# Mutations in a minibinder against YbbH

The target is the putative HTH-type transcriptional regulator YbbH from Bacillota.

Target sequence: MANILKIIYKEYDSFTPSKKAIADYIINHTNYIIYDTLSELAQKIGTSTTSIVRFAQSLGFDGYSGLQTSIREYTHADDPFNASKTLDNIENKTTHDLFKQSIDKDIENLNQTLKTIDPTLLEKSVEKINTARNVYIIGYNDSFTLAYYMTMRLGQIRENVHLLQSVGGVYPYEIVDSNKDDLLIAYWFPRYSLYTLNIINRIKKNDGTVLIISSSNTEKIKEFGDIILPTHVYGGGVKESLIAPISLSSYLVSLAAVKDYDKATKYIRESEKILQNGFYLDT

Starting binder sequence: DKVDKAVRKLEKSLKKFSDSEEFKEYRKKLKKGDDSDEAFFKFQQDANEKVQLRYVQFVFEFDLDDEEKKEFKKRAKKARVRFIQRLVDAL

The predicted pose of the binder on its target:
């Protein structure tokens, strides 16, 4: 069966405007089109069901169903995390074997991260952390856990650490007056939240420094950060593992504290004084 | 012209992507025929994502108004289509 995407690109210049509208939607939503009924697709494109059927037929496909079948054959759209393959692996293994696999993958991710990261980028990151006026930290959705951890840890050793709210807050207001003396730490992993990109764009427009912590393949995001720290997050199962980026974040805080020892110890002591006043039992 | 600048930056970004090791690996798979349809689909998705990220970036960077966004979106699509067409024509 001919690949519909290759045919579309080859014939694109000869398409009428209405055919281009259909083609553009298919190109931009290839993973999702296999879930649309003909009526749903027509509504999303803003065209008739007849136009879609004729488009498919003009390219040599058996109507809309033939077009969908062609796309389904070379996509893995049924299971973006390979759940069927993961379930097959689970069925033949004991609970202990699966736990060992989980630990082994985390250790492998840590070792690969150690091997991959340029130590000079770690030192540059800490220099920016210690010299920045404000440190803004963001992580969207699953990455919010990383951002929260970093905010709590870094706030113990320095002032002006700000967790940017990724849910329902007035977060653009916090960074409107950012400038060249400010740092953004962005936890930004595939599938690359556009919410986080908008914050990155604002910081860069104001001449601030952008530090991105991401997955091991950074080719798509090289242009967005002044410093990019890759981490290995291969989970091998349902979800990616965040152990390596947590470990890296812990290390960055530790190195920042060592490199500005007097400030860090002052903040730690002041925090302990506050906590002693009724936050814990007197024992 | 703000739109012209944005389009030129987008085209430079696509050229840098075509020089990347990731793109060279896709070209290798496509020429050898090993899972070429699946490799082409994945490459098309990656190019799409790259263009979407850069579109958002440059709309913001150049402070494009609503009419400029529409023009840039049209020209960004054309640049992406041309980029993929060159790969298809080489096959």
């Amino acid at each position: 069966m001919a690949n519909i995407l290759k045919i579309i690109y080859k014939e694109y210049d000869s398409f009428t405007p209405s055919k281009k509208a259909i083609a553009d939607y298919i190109i931009n939503h290839t993973n999702y089109i296999i879930y649309d009924t003909l009526s749903e697709l027509a509504q999303k494109i803003g065209t008739s069901t007849t136009s879609i059927v004729r488009f498919a037929q003009s390219l040599g496909f058996d109507g809309y169903s033939g077009l969908q079948t062609s796309i389904r054959e070379y996509t893995h759209a049924d299971d973006p995390f390979n759940a069927s393959k993961t379930l097959d692996n689970i069925e033949n293994k004991t609970t202990h074997d699966l736990f060992k696999q989980s630990i082994d993958k985390d250790i492998e991710n840590l070792n690969q991260t150690l091997k991959t990261i340029d130590p000079t980028l770690l030192e540059k990151s800490v220099e920016k952390i210690n010299t920045a006026r404000n440190v803004y930290i963001i992580g969207y959705n699953d990455s919010f856990t990383l951002a929260y951890y970093m905010t709590m840890r870094l706030g113990q050793i320095r002032e002006n650490v700000h967790l940017l709210q990724s849910v329902g807050g007035v977060y653009p207001y916090e960074i409107v007056d950012s400038n060249k003396d400010d740092l953004l730490i962005a936890y930004w992993f595939p599938r690359y939240s556009l919410y986080t990109l908008n914050i990155i764009n604002r910081i860069k427009k104001n001449d601030g420094t952008v530090l991105i912590i991401s997955s091991s393949n950074t080719e798509k995001i090289k242009e967005f950060g002044d410093i990019i720290l890759p981490t290995h997050v291969y989970g091998g199962g349902v979800k990616e593992s965040l152990i390596a980026p947590i470990s890296l974040s812990s290390y960055l805080v530790s190195l920042a504290a060592v490199k500005d020892y007097d400030k860090a110890t002052k903040y730690i002591r002041e925090s302990e004084k506050i906590l002693q006043n009724g936050f814990y039992l007197d024992t | 012209d703000k739109v012209d600048k944005a389009v030129r930056k987008l085209e430079k970004s696509l050229k840098k992507f075509s020089d990347s090791e990731e793109f060279k690996e896709y070209r290798k798979k496509l020429k050898k025929g090993d899972d070429s349809d699946e490799a082409f689909f994945k490459f098309q998705q990656d190019a799409n994502e790259k263009v979407q990220l850069r579109y958002v970036q440059f709309v913001f960077e150049f402070d494009l108004d609503d009419e400029e966004k529409k023009e840039f979106k049209k020209r960004a699509k054309k640049a992406r289509v041309r980029f993929i067409q060159r790969l298809v024509d080489a096959l």

All structures and outcomes described here are computed predictions, plausible but untested by experiment.

## Round 1: tyrosine in place of Phe17, glutamine in place of Lys77

Modelled with the target, this double variant appears to bind more strongly than the starting design. Binder Tyr17 reaches target Glu219, whereas phenylalanine had no lasting contact. On the binder's fourth helix, Gln77 trades a salt bridge to target Asp24 for hydrogen bonds to Asp24 and Asn28. Either mutation could be responsible, and both enter the working design.

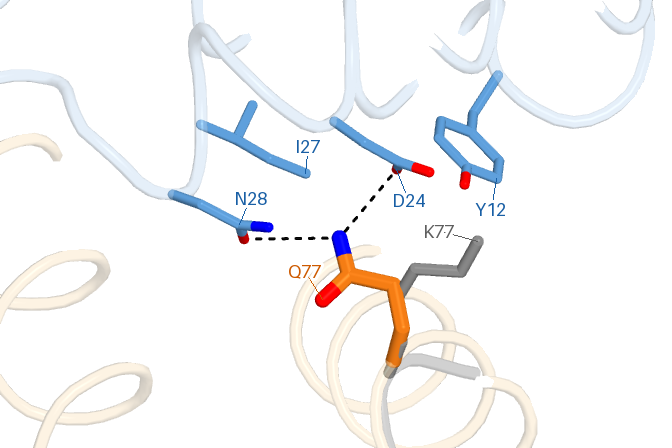
Glutamine (orange) in place of binder Lys77 (gray), with target Tyr12, Asp24, Ile27 and Asn28 in blue. In every panel, a dashed line is a polar contact in that particular model; the text goes by what most predictions agree on, which may be fewer bonds.

## Round 2: lysine in place of Gln57, threonine in place of Ile84

This variant is predicted to engage the target far less strongly than the working design. Binder Gln57 and Ile84 rested against target Phe224 and Tyr9, respectively. The variant cannot be placed reliably, so its contacts offer no explanation. Neither mutation is kept.

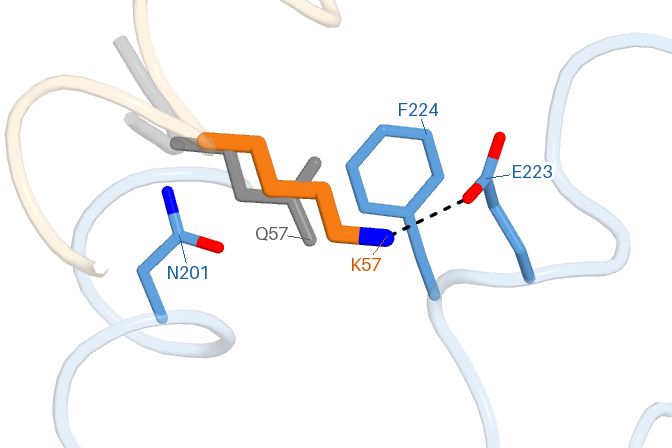
Lysine in place of binder Gln57, with target Asn201, Glu223 and Phe224.

## Round 3: glutamine in place of Glu38

After the change to Gln38, predicted affinity holds. Glu38, on the binder's third helix, lies against target Ala77, while glutamine only grazes target Tyr74 and Ala77. The charge seems dispensable, but the working design stays unchanged.

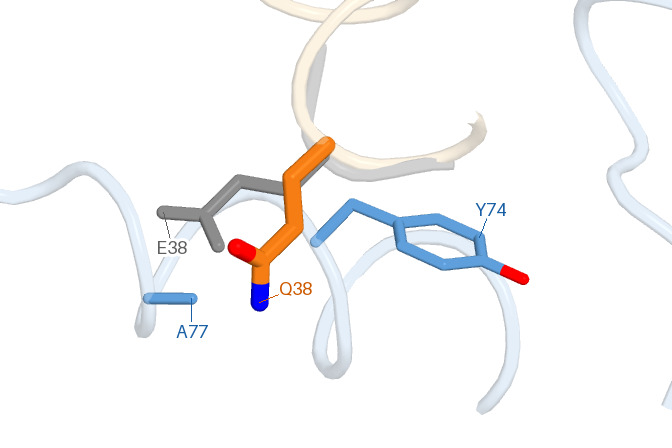
Glutamine in place of binder Glu38, with target Tyr74 and Ala77.

## Round 4: threonine in place of Ile84

Against the target, the Thr84 variant is predicted to perform worse than the working design and is dropped. Both side chains touch target Tyr9, but the smaller, polar threonine probably covers the ring less well. The loss is milder than in round 2, suggesting that binder Lys57 contributed there.

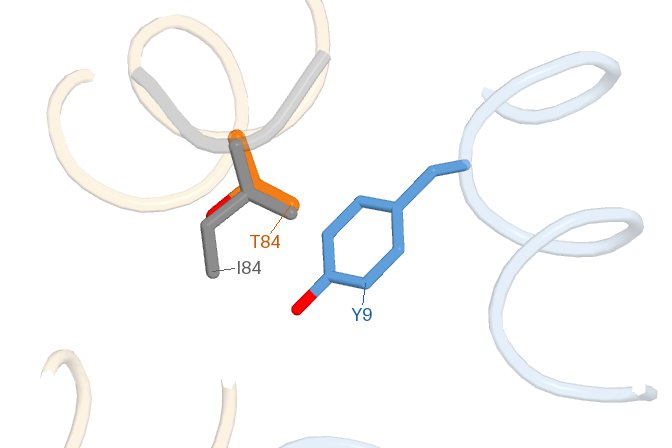
Threonine in place of binder Ile84, with target Tyr9.

## Round 5: aspartate in place of Phe40

Set against the working design, the Asp40 variant shows far inferior computed binding and is discarded. Binder Phe40 nestles among target Leu5, Lys6 and Tyr9. No dependable bound arrangement emerges with aspartate, plausibly because burying a short, charged group in place of a hydrophobic ring is costly.

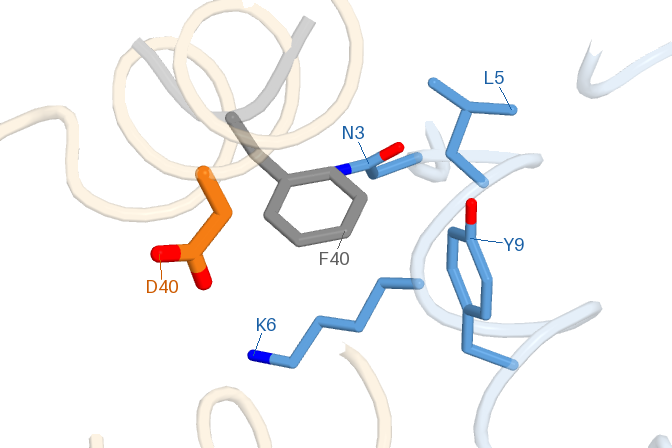
Aspartate in place of binder Phe40, with target Leu5, Lys6 and Tyr9.

## Round 6: serine in place of Phe60, threonine in place of Ile84

With Ser60 and Thr84, predicted binding holds steady. Binder Phe60 lies across target Asn201, Arg202 and Lys205; serine keeps the Asn201 contact and makes a backbone hydrogen bond to Lys205. Binder Thr84 still touches target Tyr9. A new salt bridge from binder Asp63 to target Lys205 may offset lost packing, though it is unclear why threonine's earlier cost disappears. Neither mutation is kept.

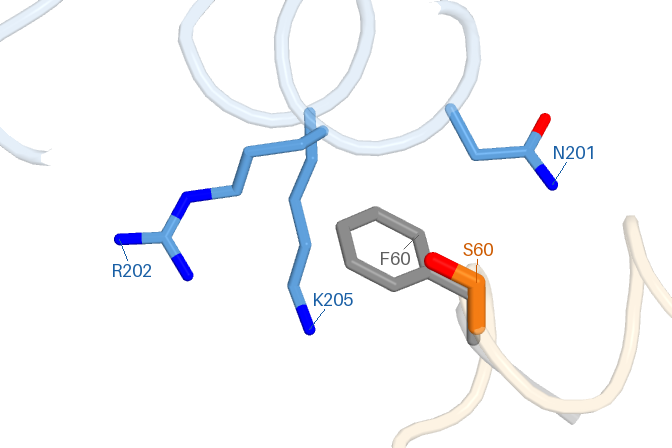
Serine in place of binder Phe60, with target Asn201, Arg202 and Lys205.

## Round 7: glutamine in place of Lys29, serine in place of Phe60

Modelled in complex, this variant seems to bind no differently from the working design and is set aside. Binder position 29, on the second helix, has no lasting target contact with either side chain. Binder Ser60 behaves as before, and the bridge from binder Asp63 to target Lys205 returns, perhaps compensating again.

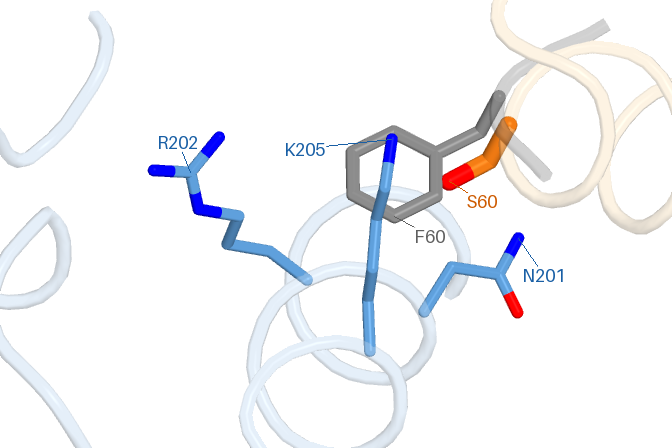
Serine in place of binder Phe60, beside target Asn201, Arg202 and Lys205.

## Round 8: leucine in place of Val88

The Leu88 variant is predicted to engage the target more strongly and becomes the working design. Near the end of the binder's fourth helix, valine touches target Lys10, whereas the longer leucine reaches target Lys6, probably fitting against its hydrocarbon stem. Binder Ser13 and Arg80 also gain hydrogen bonds to target Glu223 and Tyr9, respectively.

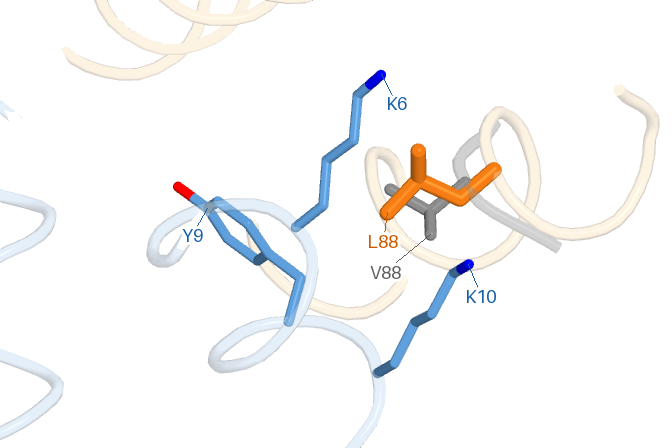
Leucine in place of binder Val88, with target Lys6, Tyr9 and Lys10.

## Round 9: glycine in place of Ile84

As a result of Gly84, predicted affinity falls sharply, so isoleucine stays. Lacking a side chain, glycine hardly reaches target Tyr9 and may also loosen the helix. Nearby, binder Arg80 loses its hydrogen bond to target Asn28.

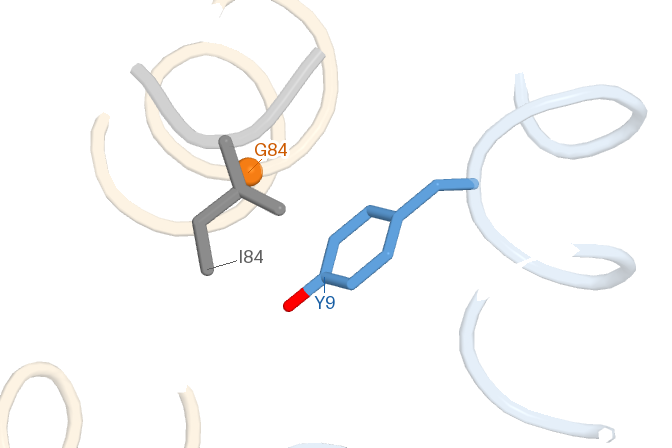
Glycine in place of binder Ile84, with target Tyr9.

## Round 10: tryptophan in place of Glu49, tyrosine in place of Phe60

This pair is predicted to perform far worse than the working design and is dropped. Binder Trp49 lies against target Tyr192 and Lys220 but forfeits glutamate's salt bridge to that lysine. Binder Tyr60 keeps contact with target Asn201 while losing Arg202 and Lys205. Either mutation could explain the decline.

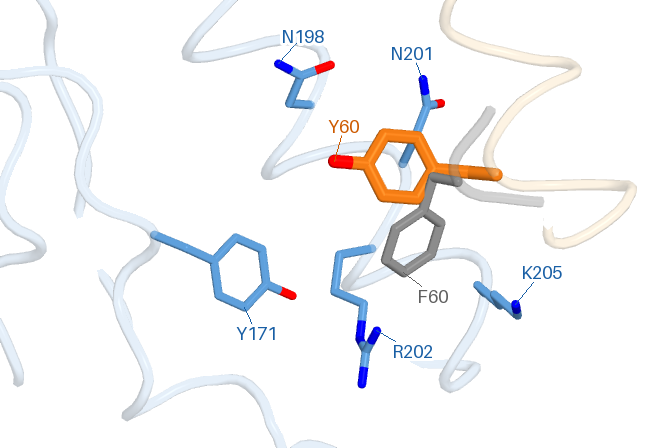
Tyrosine in place of binder Phe60, with target Asn201, Arg202 and Lys205.

## Round 11: phenylalanine in place of Arg80

Compared with the working design, the Phe80 variant has inferior predicted binding and is not kept. The ring preserves contact with target Ile27 but cannot supply arginine's hydrogen bonds to target Tyr9 and Asn28, which probably accounts for the loss.

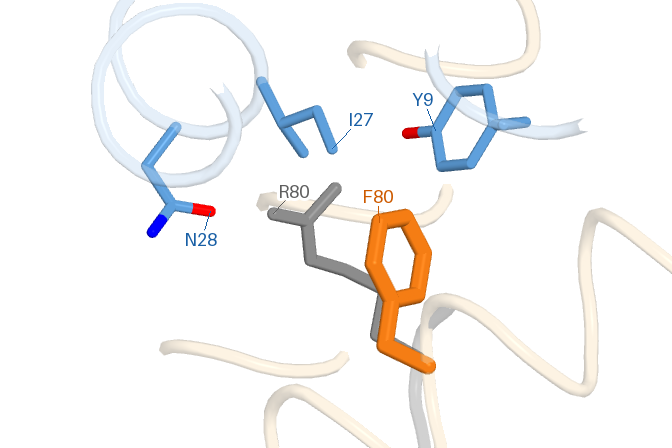
Phenylalanine in place of binder Arg80, with target Tyr9, Ile27 and Asn28.

## Round 12: arginine in place of Glu49, phenylalanine in place of Gln85

With Arg49 and Phe85, predicted binding weakens greatly, and both are discarded. Binder Glu49 paired with target Lys220, and binder Gln85 hydrogen-bonded to the backbone of target Tyr9. Arginine might repel the lysine, and phenylalanine's ring cannot make that bond, but the variant's placement is too uncertain to establish a cause.

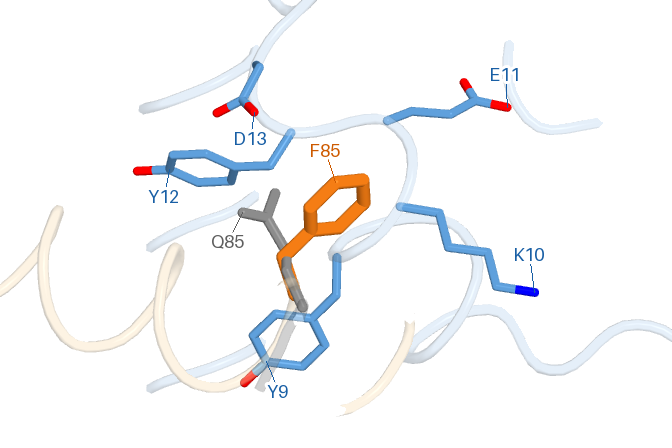
Phenylalanine in place of binder Gln85, overlaid on the working design's pose, with target Tyr9, Lys10 and Tyr12.

## Round 13: leucine in place of Asp37

Modelled with the target, the Leu37 variant seems a much weaker binder and is rejected. It touches target Asn3 and Tyr74 as aspartate does, but loses the hydrogen bond to Asn3 and the salt bridge to target Lys6. Those polar interactions appear to matter more than packing here.

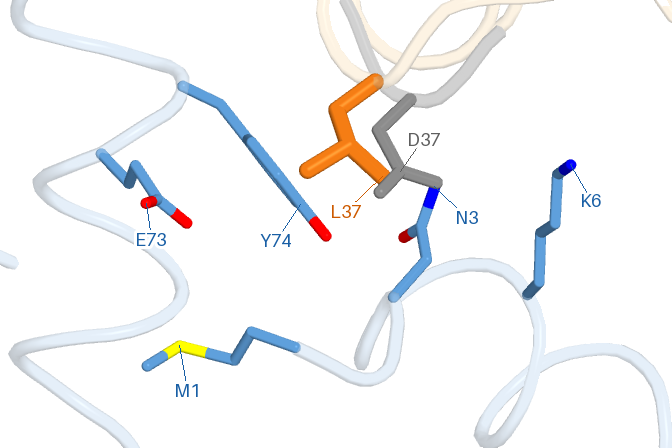
Leucine in place of binder Asp37, with target Asn3, Lys6 and Tyr74.

## Round 14: alanine in place of Ser20

The Ala20 variant is expected to engage the target less strongly than the working design, so serine stays. Ser20, in a binder loop, only brushes target Glu219 and Lys222, and alanine makes no lasting contact. Such faint contacts explain little; the hydroxyl may help shape the loop.

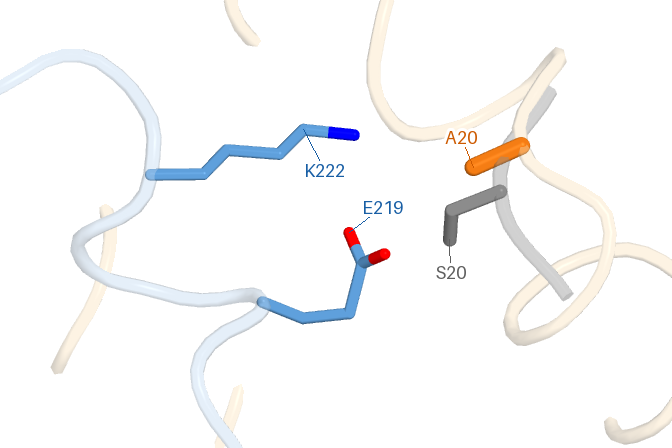
Alanine in place of binder Ser20, with target Glu219 and Lys222.

## Round 15: tyrosine in place of Glu38

As a result of Tyr38, predicted affinity increases, and the mutation joins the working design. Glutamate by now only skims target Tyr74 and Ala77. Tyrosine lies against the target loop at Ala77 and Asp78 and hydrogen-bonds to Asp78. Since glutamine made no difference earlier, the ring and hydroxyl probably matter more than removing the charge.

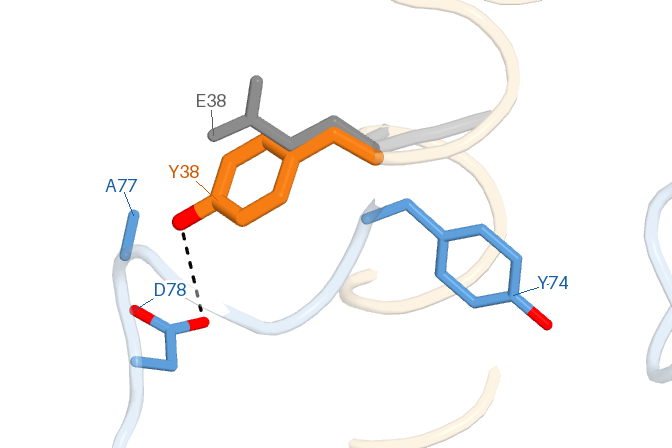
Tyrosine in place of binder Glu38, with target Tyr74, Ala77 and Asp78.

## Round 16: serine in place of Phe60

Alone, Ser60 is predicted to perform worse than the working design and is dropped. It again touches target Asn201 and makes a backbone hydrogen bond to Lys205, giving up packing against Arg202 and Lys205. This time binder Asp63 gains no salt bridge, which may explain the difference from rounds 6 and 7, although the surrounding sequence also differs.

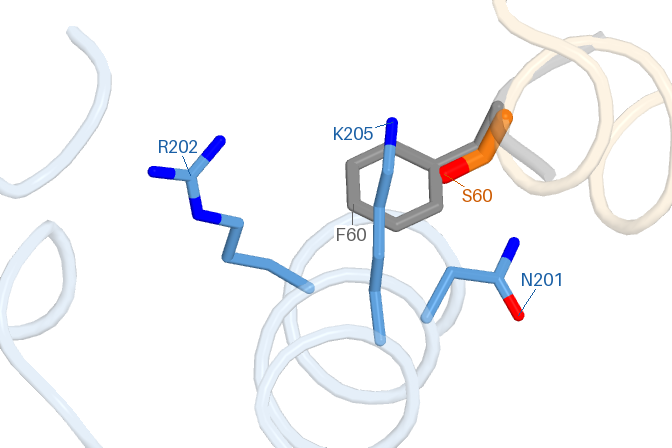
Serine in place of binder Phe60, near target Asn201, Arg202 and Lys205.

## Round 17: threonine in place of Asn48, lysine in place of Gln57

Set against the working design, this variant shows far inferior computed binding and is discarded. Binder position 48 only grazes target Ile27 and Asn28 with either residue. Binder Lys57 stays against target Phe224 and even adds a salt bridge to target Glu223, so the contacts do not explain the loss. Round 2 also casts suspicion on lysine, but it is never tested alone.

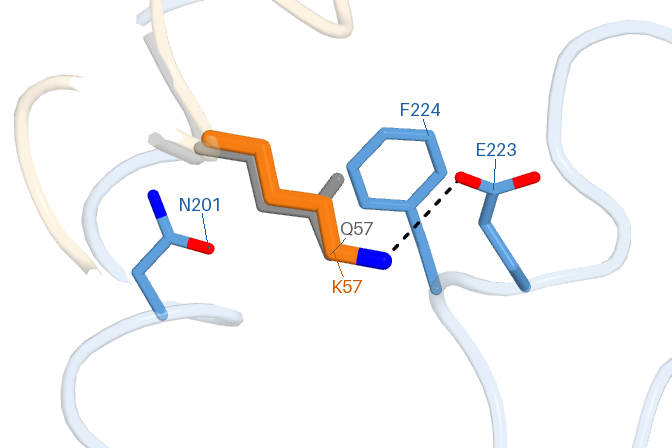
Lysine in place of binder Gln57, beside target Asn201, Glu223 and Phe224.

## The resulting design

The best design comes from round 15. It carries Tyr17, Tyr38, Gln77 and Leu88 and is predicted to bind far better than the starting design.

Final binder sequence: DKVDKAVRKLEKSLKKYSDSEEFKEYRKKLKKGDDSDYAFFKFQQDANEKVQLRYVQFVFEFDLDDEEKKEFKKRAQKARVRFIQRLLDAL

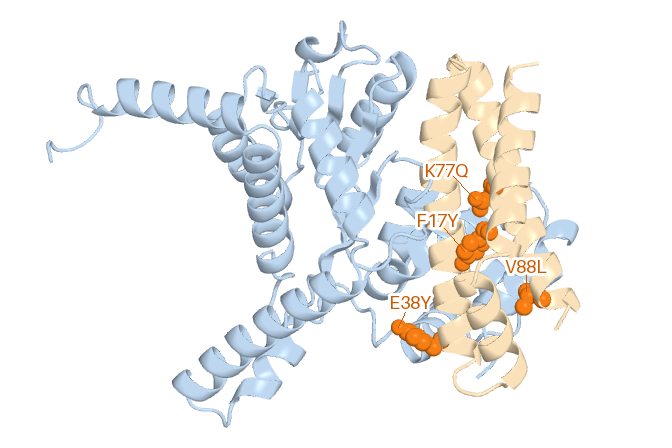
The final complex, with the target pale blue, the binder pale orange and the mutated side chains as orange spheres.

## What YbbH wants from a binder

The predictions favor an interface carried by the binder's third and fourth helices. Hydrophobic Phe40, Ile84 and Leu88 on the binder cover the target patch of Leu5, Lys6 and Tyr9, while binder Tyr38 offers a ring and a hydrogen bond to target Asp78. Binder Phe41 and Leu53 also pack broadly, though neither is varied.

Around these, the predictions favor matched polar groups: an acid at binder position 37 for target Asn3 and Lys6, and arginine at binder position 80 for target Tyr9 and Asn28. Support for binder Tyr17, Glu49, Gln57, Gln77 and Gln85 comes only from paired mutations.

The models argue against putting an acid at binder position 40, shrinking Ile84, or swapping Asp37 or Arg80 for hydrophobic residues. Binder Ser20 is best left alone, and Phe60 is the safer choice, since serine there is tolerated only in some backgrounds.